The target was the 2'-5' RNA ligase from Actinomycetes.

Target sequence: MEPTQTALIVPIPEAEEAVGRFRASLDRAAGWGVPAHVTVLYPFLPPQQIDEQVLAVLHQTIAGIPRFDVTLTHVGWFGDTVVWLAPQPDRPFRELTTAVWRQFPEAPPYAGAHSDVVPHLTIGHDAAKPMLRHAAKTVAAHLPIRTAVDRVRLIAGTPDISPWGKLCEIPLGATPQAPAGTGFEAATA

Starting nanobody, numbered sequentially along the chain: QVQLVESGGGLVQAGGSLRLACIASGRPVSDYLMAWFRQAPGKEREFVAAITPNTGTTYYGESVKGRFTISRDNAKNTVYLQMNRLKPEDTAVYFCAAEGGFFYDIRSDKLMNFWGQGTQVTVSS

In silico complex, binder last:
């Protein structure tokens, strides 16, 4: 089956111990082979439009955002039907989304459905409320979860037909350096 | 791929009732968030109702709450919209839609992956 959609995600392997078994039963994306992640931009461009030039622009754009540390700090909810983990700080994820969208204005986040996109790692959705609350409580006992974000993954698939597959990994820019002296330890004002 | 076909539209007097059906083929309706949208001439497409795939939780647009009921019959692979106490303002083409994607948004027509062709509902005064 040829893919019809793509997404840009940041996999968070450090979250898998805490969320993996819950995602397996409560998150449809896990059934499609998508690991625990924070979404940068979905839907991105159709797969047919992703040529060498698009990939070069993606690489350049994402390389402009320094790699960063983030901590999953607390459980969040959209209404009472979606339970997720909040990254702190969430601003680098928002900057990633904005940077890609600026370069590809034809691919607004969530097809333009939302004016404010909240970075999050989904645990589960559309399940009995006691199951979602149990997942939330159990996963909360694993917090905080520290991770380092150094790449974005481009994935492709078809919404009603699994699995989604990796097209490529795109590295973020270098870690910001502390100010250095002129070849020796120098204090800056 | 899921294919969606609406039926049950027509002309009805104000205060009357209609039941729309959305018959799915290719995939079970229980795999999707299923929704009804409507579009009156010259207006934006408007969210009417949705039913979630696993729990069957229902949601309604403010203008139809209390009058319309969405339901699902998995054995017939069909989603229904029962429309009661119809008003002339309910006149529109009604579309069945399905969301099977990444993000779960019950109200956005922009994230629906599959659409029926629509059925006309006309409410006369």
């Amino acid at each position: 089956m040829e893919p019809t959609q793509t997404a840009l995600i940041v996999p968070i392997p450090e979250a898998e111990e805490a969320v993996g078994r819950f995602r397996a039963s409560l998150d449809r994306a896990a059934g499609w082979g998508v690991p625990a992640h924070v979404t940068v931009l979905y839907p991105f461009l159709p797969p047919q439009q992703i040529d060498e030039q698009v990939l070069a622009v993606l690489h350049q754009t994402i390389a402009g955002i320094p790699r960063f540390d983030v901590t999953l700090t607390h459980v969040g909810w959209f209404g009472d039907t979606v339970v997720w983990l909040a990254p702190q700080p969430d601003r680098p994820f928002r900057e990633l989304t904005t940077a890609v969208w600026r370069q590809f204005p034809e691919a607004p986040p969530y097809a333009g459905a939302h004016s404010d996109v909240v970075p999050h790692l989904t645990i589960g959705h559309d399940a009995a409320k006691p199951m979602l609350r149990h997942a939330a409580k159990t996963v909360a006992a694993h917090l905080p979860i520290r991770t380092a974000v150094d790449r974005v993954r481009l994935i492709a698939g078809t919404p009603d037909i699994s699995p989604w597959g990796k097209l490529c990994e795109i590295p973020l820019g270098a870690t910001p350096q502390a100010p250095a002296g002129t070849g020796f330890e120098a204090a800056t004002a | 791929q899921v294919q969606l076909v609406e039926s049950g539209g027509g002309l009805v007097q104000a205060g009357g009732s209609l039941r729309l059906a959305c018959i799915a083929s290719g995939r079970p309706v229980s795999d999707y968030l299923m929704a009804w949208f409507r579009q009156a001439p010259g207006k934006e497409r408007e969210f009417v109702a949705a039913i979630t795939p696993n729990t069957g939780t229902t949601y309604y647009g403010e203008s139809v709450k209390g009058r319309f009921t969405i339901s699902r019959d998995n054995a017939k692979n069909t989603v229904y919209l029962q429309m009661n106490r119809l008003k002339p303002e309910d006149t529109a083409v009604y579309f069945c839609a399905a969301e099977g994607g990444f993000f779960y948004d019950i109200r956005s027509d922009k994230l629906m992956n599959f659409w029926g062709q629509g059925t006309q509902v006309t409410v006369s005064s």

All structures and binding effects here were predicted rather than measured, and they may be mistaken.

The first trial changed the binder's Pro53 to Trp, in CDR2, and was predicted to be very harmful. The proline had rested against target Asp126, whereas the variant had no reliable binding pose. Tryptophan may have been too bulky here, or the loop may have needed proline's rigidity. The starting design remained the template, the best design so far.

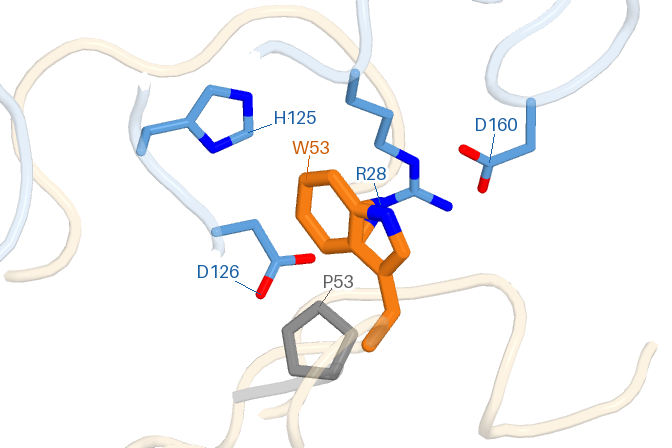
Pro53 to Trp near target Arg28, His125, Asp126 and Asp160, with the old side chain in gray, the new one in orange and target residues in blue. The close-ups each come from a single predicted structure, whose polar contacts are dashed; only those that persist from model to model count as bonds in the text.

Thr55 to Tyr, also in CDR2, was predicted to be harmless but no improvement, and was not kept. Tyrosine preserved the backbone hydrogen bond to target Asp126 but lost threonine's side-chain bond to it. In exchange, packing spread from target Ala127 to Asp126 and Ala128, and binder Asn54 gained a bond to Asp126. These changes plausibly cancelled out.

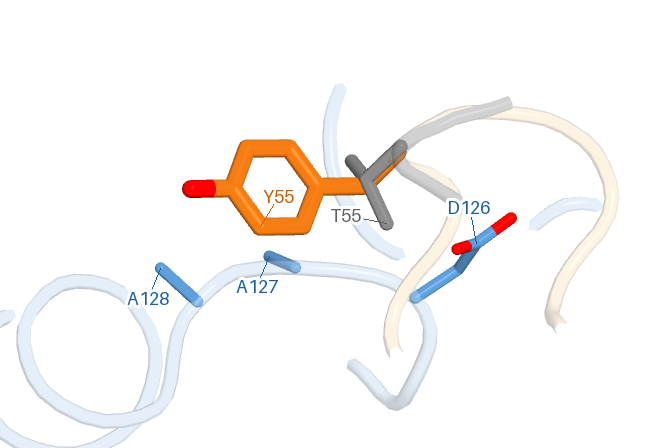
Thr55 to Tyr beside target Asp126, Ala127 and Ala128, with the old binder laid onto the new pose.

In CDR3, Phe114 to Leu underperformed badly in silico. The ring had lain against target Asp160, and with leucine the nanobody could not be placed with confidence. A flat aromatic face may cover this target loop better than a smaller, branched side chain.

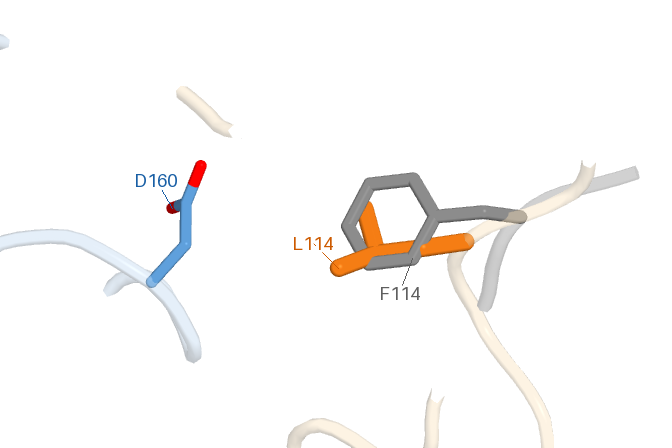
Phe114 to Leu next to target Asp160.

The next trial paired Arg27 to Tyr with Asp31 to Leu in CDR1, and was predicted to be highly harmful. Binder Arg27 had only grazed target Asp160, while the backbone of binder Asp31 had hydrogen-bonded to target Arg28. No dependable pose remained. Removing two charges near oppositely charged target residues may have mattered, but neither substitution could be blamed individually.

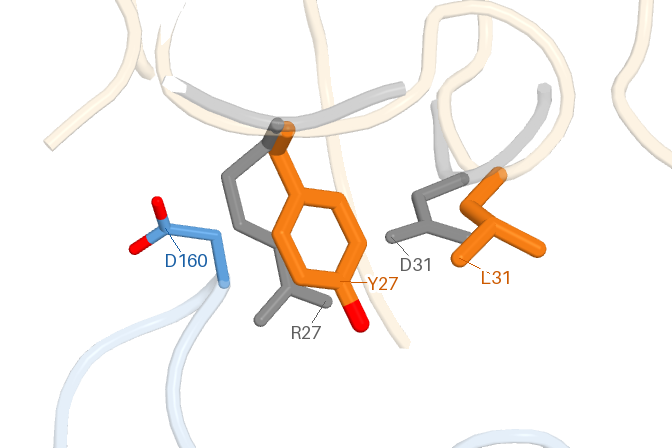
Arg27 to Tyr and Asp31 to Leu near target Asp160, with the variant laid onto the earlier pose.

Phe102 to Pro, in CDR3, outperformed the template by a wide margin in silico. Phenylalanine had packed against target Ile9, Val34, His37, Tyr42, Ile155 and Trp164, with a backbone hydrogen bond to Tyr42. Proline lost that bond and sat against Ala29, Trp32, Val34 and Trp164. Meanwhile, binder Phe103 left target Tyr110 and gained Ala7, Val34 and Trp164.

The largely hydrophobic pocket thus still held an aromatic ring, now supplied by the neighboring residue. Proline's compact shape and restricted backbone probably favored this arrangement. The variant became the new template.

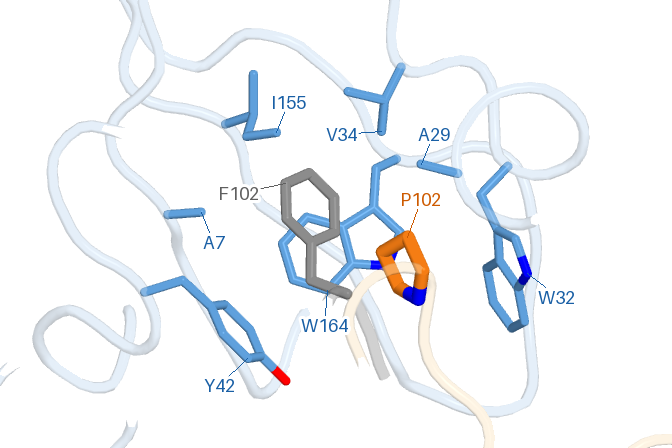
Phe102 to Pro among target Ala7, Ala29, Trp32, Val34, Tyr42, Ile155 and Trp164.

Combining Phe103 to Val with Leu111 to Ala in CDR3 was predicted to be severely harmful. Binder Phe103 had contacted target Ala7, Val34, Tyr42, Ile155 and Trp164, and binder Leu111 had covered target Pro43, Tyr110 and Ala111. The variant found no convincing pose. Shrinking both side chains presumably left too little nonpolar surface to bury.

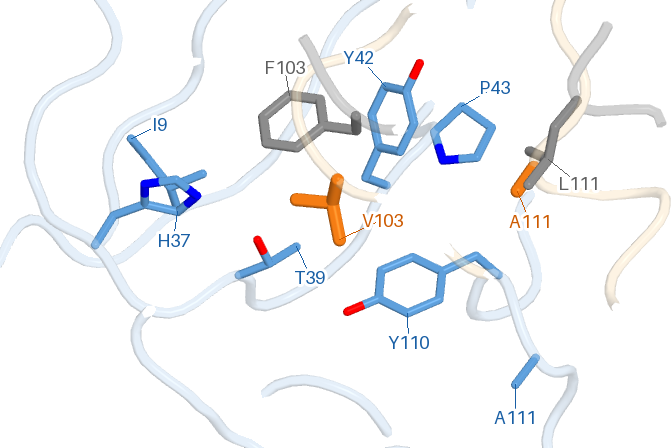
Phe103 to Val and Leu111 to Ala, with target Ile9, His37, Tyr42, Pro43, Tyr110 and Ala111.

Phe103 to Leu alone also underperformed in silico, plainly but less severely. Of phenylalanine's packing partners, leucine retained only target Tyr42. Binder Gly101 lost its backbone hydrogen bond to target Arg28, although binder Arg27 gained a bond to the backbone of target Asp160. Hydrophobicity alone seemed insufficient, and the pocket probably needed the ring's reach and breadth.

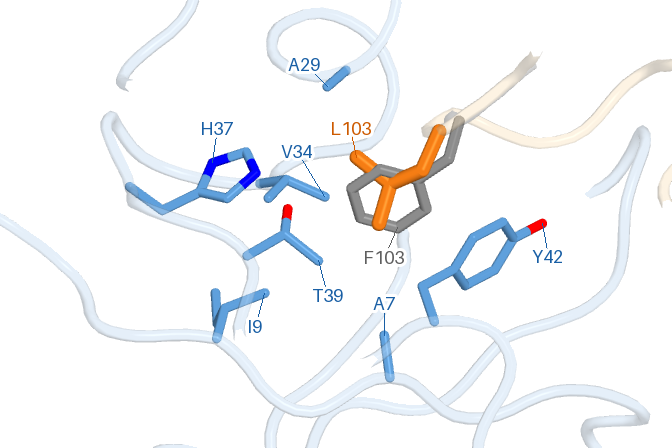
Phe103 to Leu among target Ala7, Ile9, Val34, His37 and Tyr42.

Thr52 to Asp in CDR2, together with Leu111 to Ile, was predicted to be very harmful and left the pose uncertain. Binder Thr52 had hydrogen-bonded to target Asp126, so an aspartate there could have brought two negative charges together. Isoleucine, which branches nearer the backbone than leucine, might also have fitted poorly against target Pro43, Tyr110 and Ala111. The trial could not separate these explanations.

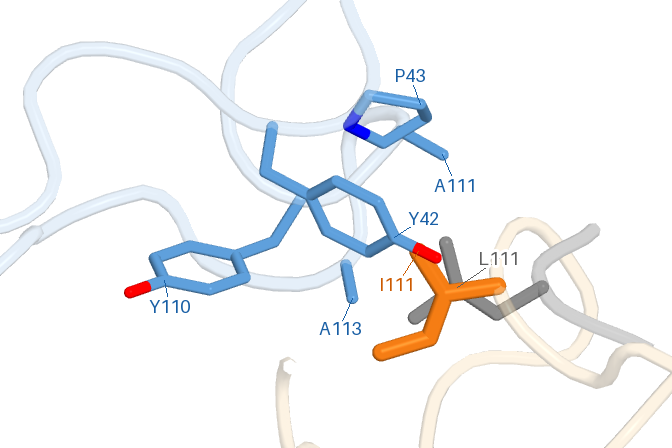
Leu111 to Ile beside target Tyr42, Pro43, Tyr110, Ala111 and Ala113.

With Gly101 to Tyr and Asn113 to Phe, both in CDR3, the design greatly underperformed in silico. The glycine backbone had bonded to target Arg28, and the asparagine had packed against target Pro159. No trustworthy pose emerged, perhaps because one or both rings crowded the interface.

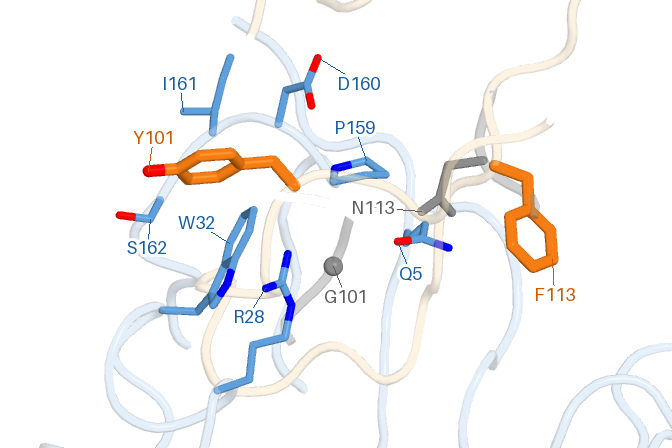
Gly101 to Tyr and Asn113 to Phe near target Arg28, Trp32, Pro159 and Asp160, with the variant laid onto the earlier pose.

The CDR1 substitution Tyr32 to Ile was predicted to be strongly harmful. Tyrosine had both hydrogen-bonded to target Asp160 and packed against it. Isoleucine offers a carboxylate no side-chain donor, which may explain why the variant had no settled pose.

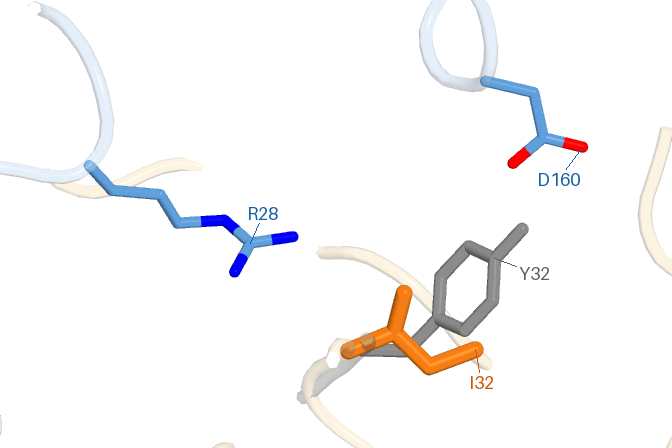
Tyr32 to Ile near target Arg28 and Asp160, with the variant laid onto the earlier pose.

A trial of Pro102 to Leu with Leu111 to Asp underperformed heavily in silico. Proline had fitted against target Ala29, Trp32, Val34 and Trp164, and binder Leu111 against target Pro43, Tyr110 and Ala111. The variant lacked a credible pose. Loosening the loop, placing a charge on a nonpolar patch, or both could have been responsible.

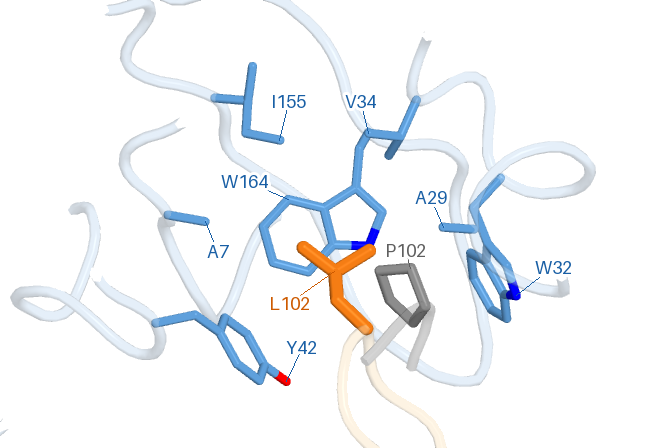
Pro102 to Leu among target Ala29, Trp32, Val34, Tyr42 and Trp164.

On its own, Pro102 to Arg was predicted to be very harmful, and the pose again became unreliable. A long, charged side chain probably suited the nonpolar surface around target Trp32, Val34 and Trp164 poorly, and the backbone lost proline's constraint as well.

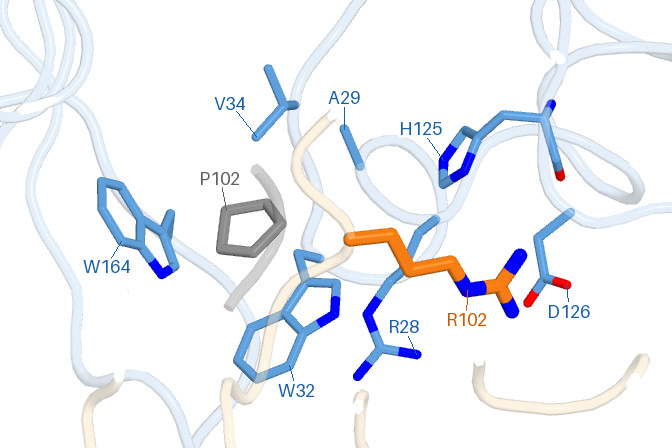
Pro102 to Arg near target Arg28, Ala29, Trp32, Val34 and Trp164, with the variant laid onto the earlier pose.

Gly101 to Tyr, this time with Asn113 to Tyr, fell far below the template in silico. Without a dependable pose, the original contacts with target Arg28 and Pro159 could not be confirmed. Giving the ring at binder position 113 a hydroxyl did not rescue the pairing.

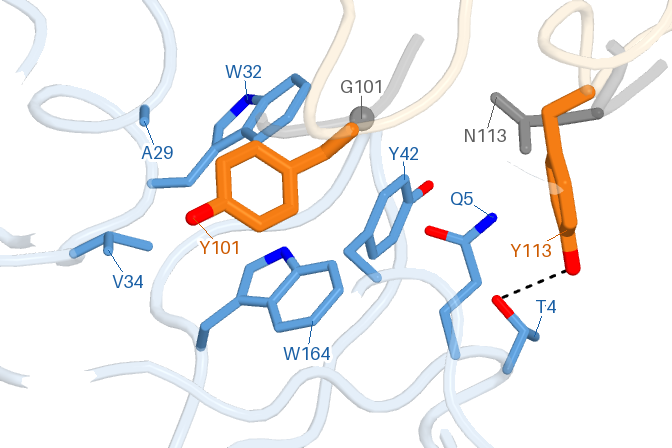
Gly101 to Tyr and Asn113 to Tyr, with target Gln5, Ala29, Trp32, Val34, Tyr42 and Trp164.

Thr55 to Asn was predicted to be highly harmful. Threonine had bonded to target Asp126 through both backbone and side chain, and had packed on Asp126 and Ala127. Asparagine gave no secure pose. Since the larger tyrosine had been tolerated on the earlier template, neither size nor loss of the side-chain bond readily explained this result.

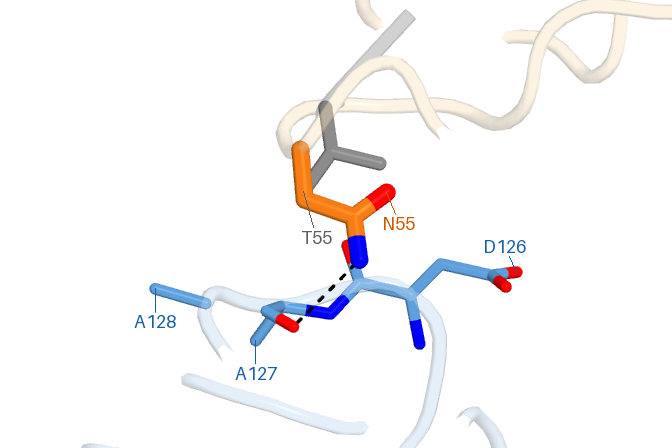
Thr55 to Asn beside target Asp126, Ala127 and Ala128.

Gly101 to Asn plus Tyr104 to Glu, in CDR3, underperformed sharply in silico and yielded no clear pose. Binder Tyr104 had packed against target Arg28 and His125 and hydrogen-bonded to His125. Glutamate removed that ring and brought a negative charge near target Asp126. However, replacing the glycine that bonded to target Arg28 could equally have caused the decline.

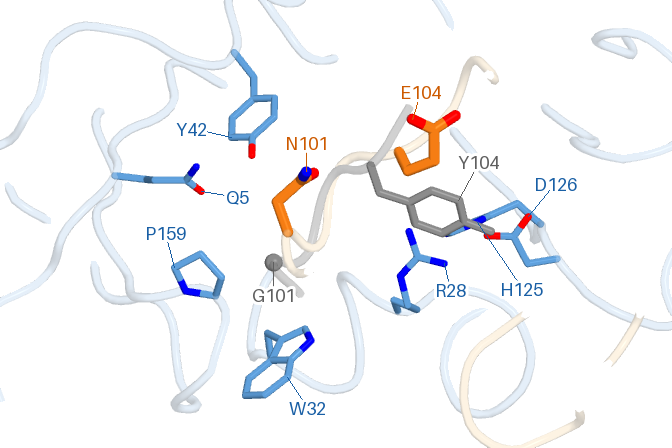
Gly101 to Asn and Tyr104 to Glu, with target Arg28, Trp32, His125, Asp126 and Pro159.

Gly101 to Phe, made alone, was predicted to be severely harmful. Glycine's backbone bond to target Arg28 gave way to an undefined pose. Together with the tyrosine and asparagine variants, this suggested that the position had little room for a side chain, or needed a backbone conformation that glycine adopts most easily.

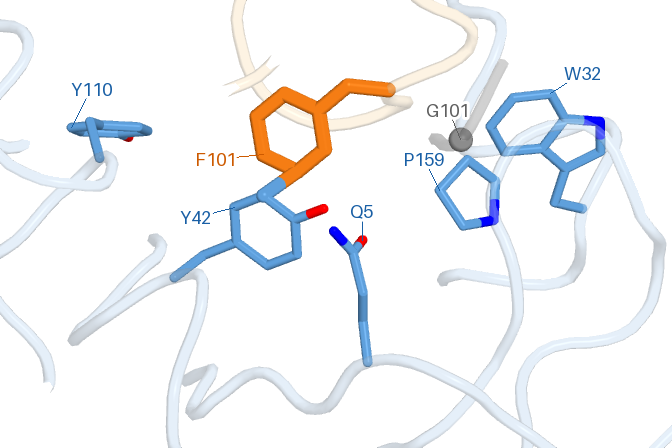
Gly101 to Phe, with target Gln5, Trp32, Tyr42, Tyr110 and Pro159.

Pro53 to Asn and Tyr59 to Thr, both in CDR2, together underperformed by a large margin in silico. In this template, proline had only brushed target Arg28 and Asp126, while asparagine formed a backbone hydrogen bond to Asp126. Tyrosine's faint contact with target Thr81 disappeared. Elsewhere, binder Arg27 gained a bond to the backbone of target Asp160, and binder Leu111 lost contact with target Ala111. These modest shifts did not account for so large a decline, but they showed that extra hydrogen bonds need not improve a design.

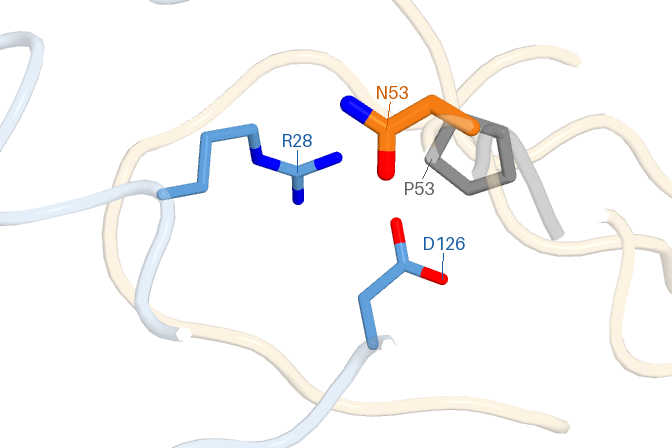
Pro53 to Asn near target Arg28 and Asp126.

Asp105 to Gly with Ile106 to Ser, in CDR3, was predicted to be very helpful, and both substitutions were kept. Aspartate's hydrogen bond to target His114 was lost, and neither new residue touched the target consistently, nor had the isoleucine. Binder Phe103 also lost contact with target Ala7. The contacts therefore did not explain the gain. Smaller residues may have let the loop settle more easily, but neither substitution was tested alone.

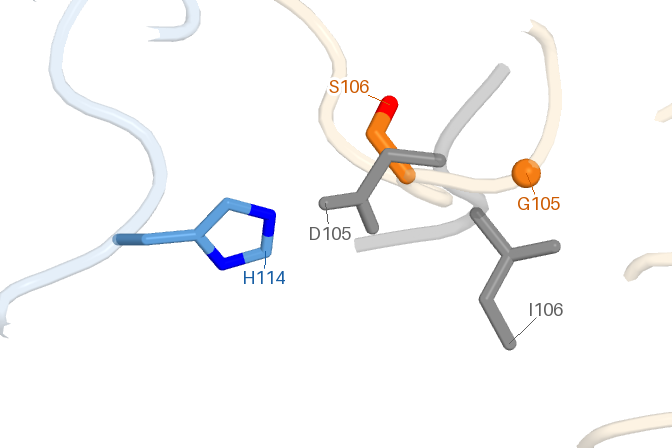
Asp105 to Gly and Ile106 to Ser near target His114.

The best design overall carried Phe102 to Pro, Asp105 to Gly and Ile106 to Ser. It far outperformed the starting nanobody in silico, with a confidently modelled interface.

Final sequence: QVQLVESGGGLVQAGGSLRLACIASGRPVSDYLMAWFRQAPGKEREFVAAITPNTGTTYYGESVKGRFTISRDNAKNTVYLQMNRLKPEDTAVYFCAAEGGPFYGSRSDKLMNFWGQGTQVTVSS

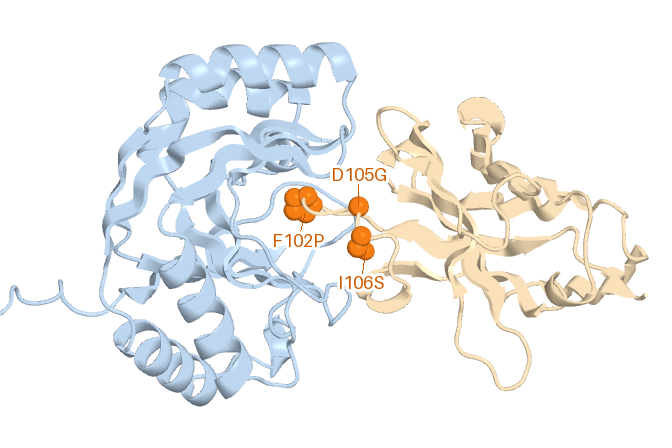
The final complex, with the target in pale blue, the binder in pale orange and side chains that differ from the start as orange spheres.

For this target, the predictions favored a CDR3 with glycine at 101, proline at 102 and phenylalanine at 103. In the final model, the glycine backbone bonded to target Arg28 and Pro159, the proline lay against Ala29, Trp32, Val34 and Trp164, and the ring packed among Val34, Tyr42, Ile155 and Trp164. Glycine at 105 and serine at 106 were favored as a pair.

Around this core, target Asp126 was met by hydrogen-bonding groups from binder Thr52, Asn54, Thr55 and Tyr104. Target Asp160 favored two aromatic partners, binder Tyr32 for its hydroxyl and Phe114 for packing. Binder Leu111 covered target Pro43, Tyr110 and Ala111, although it was only ever replaced alongside other residues.

The predictions argued against bulk at binder position 101, a smaller aliphatic side chain at 103, arginine at 102, tryptophan at 53, asparagine at 55, and loss of the rings at 32 or 114. Less certainly, because the evidence came from paired substitutions, they discouraged acidic residues near target Asp126 or on the patch beneath binder Leu111.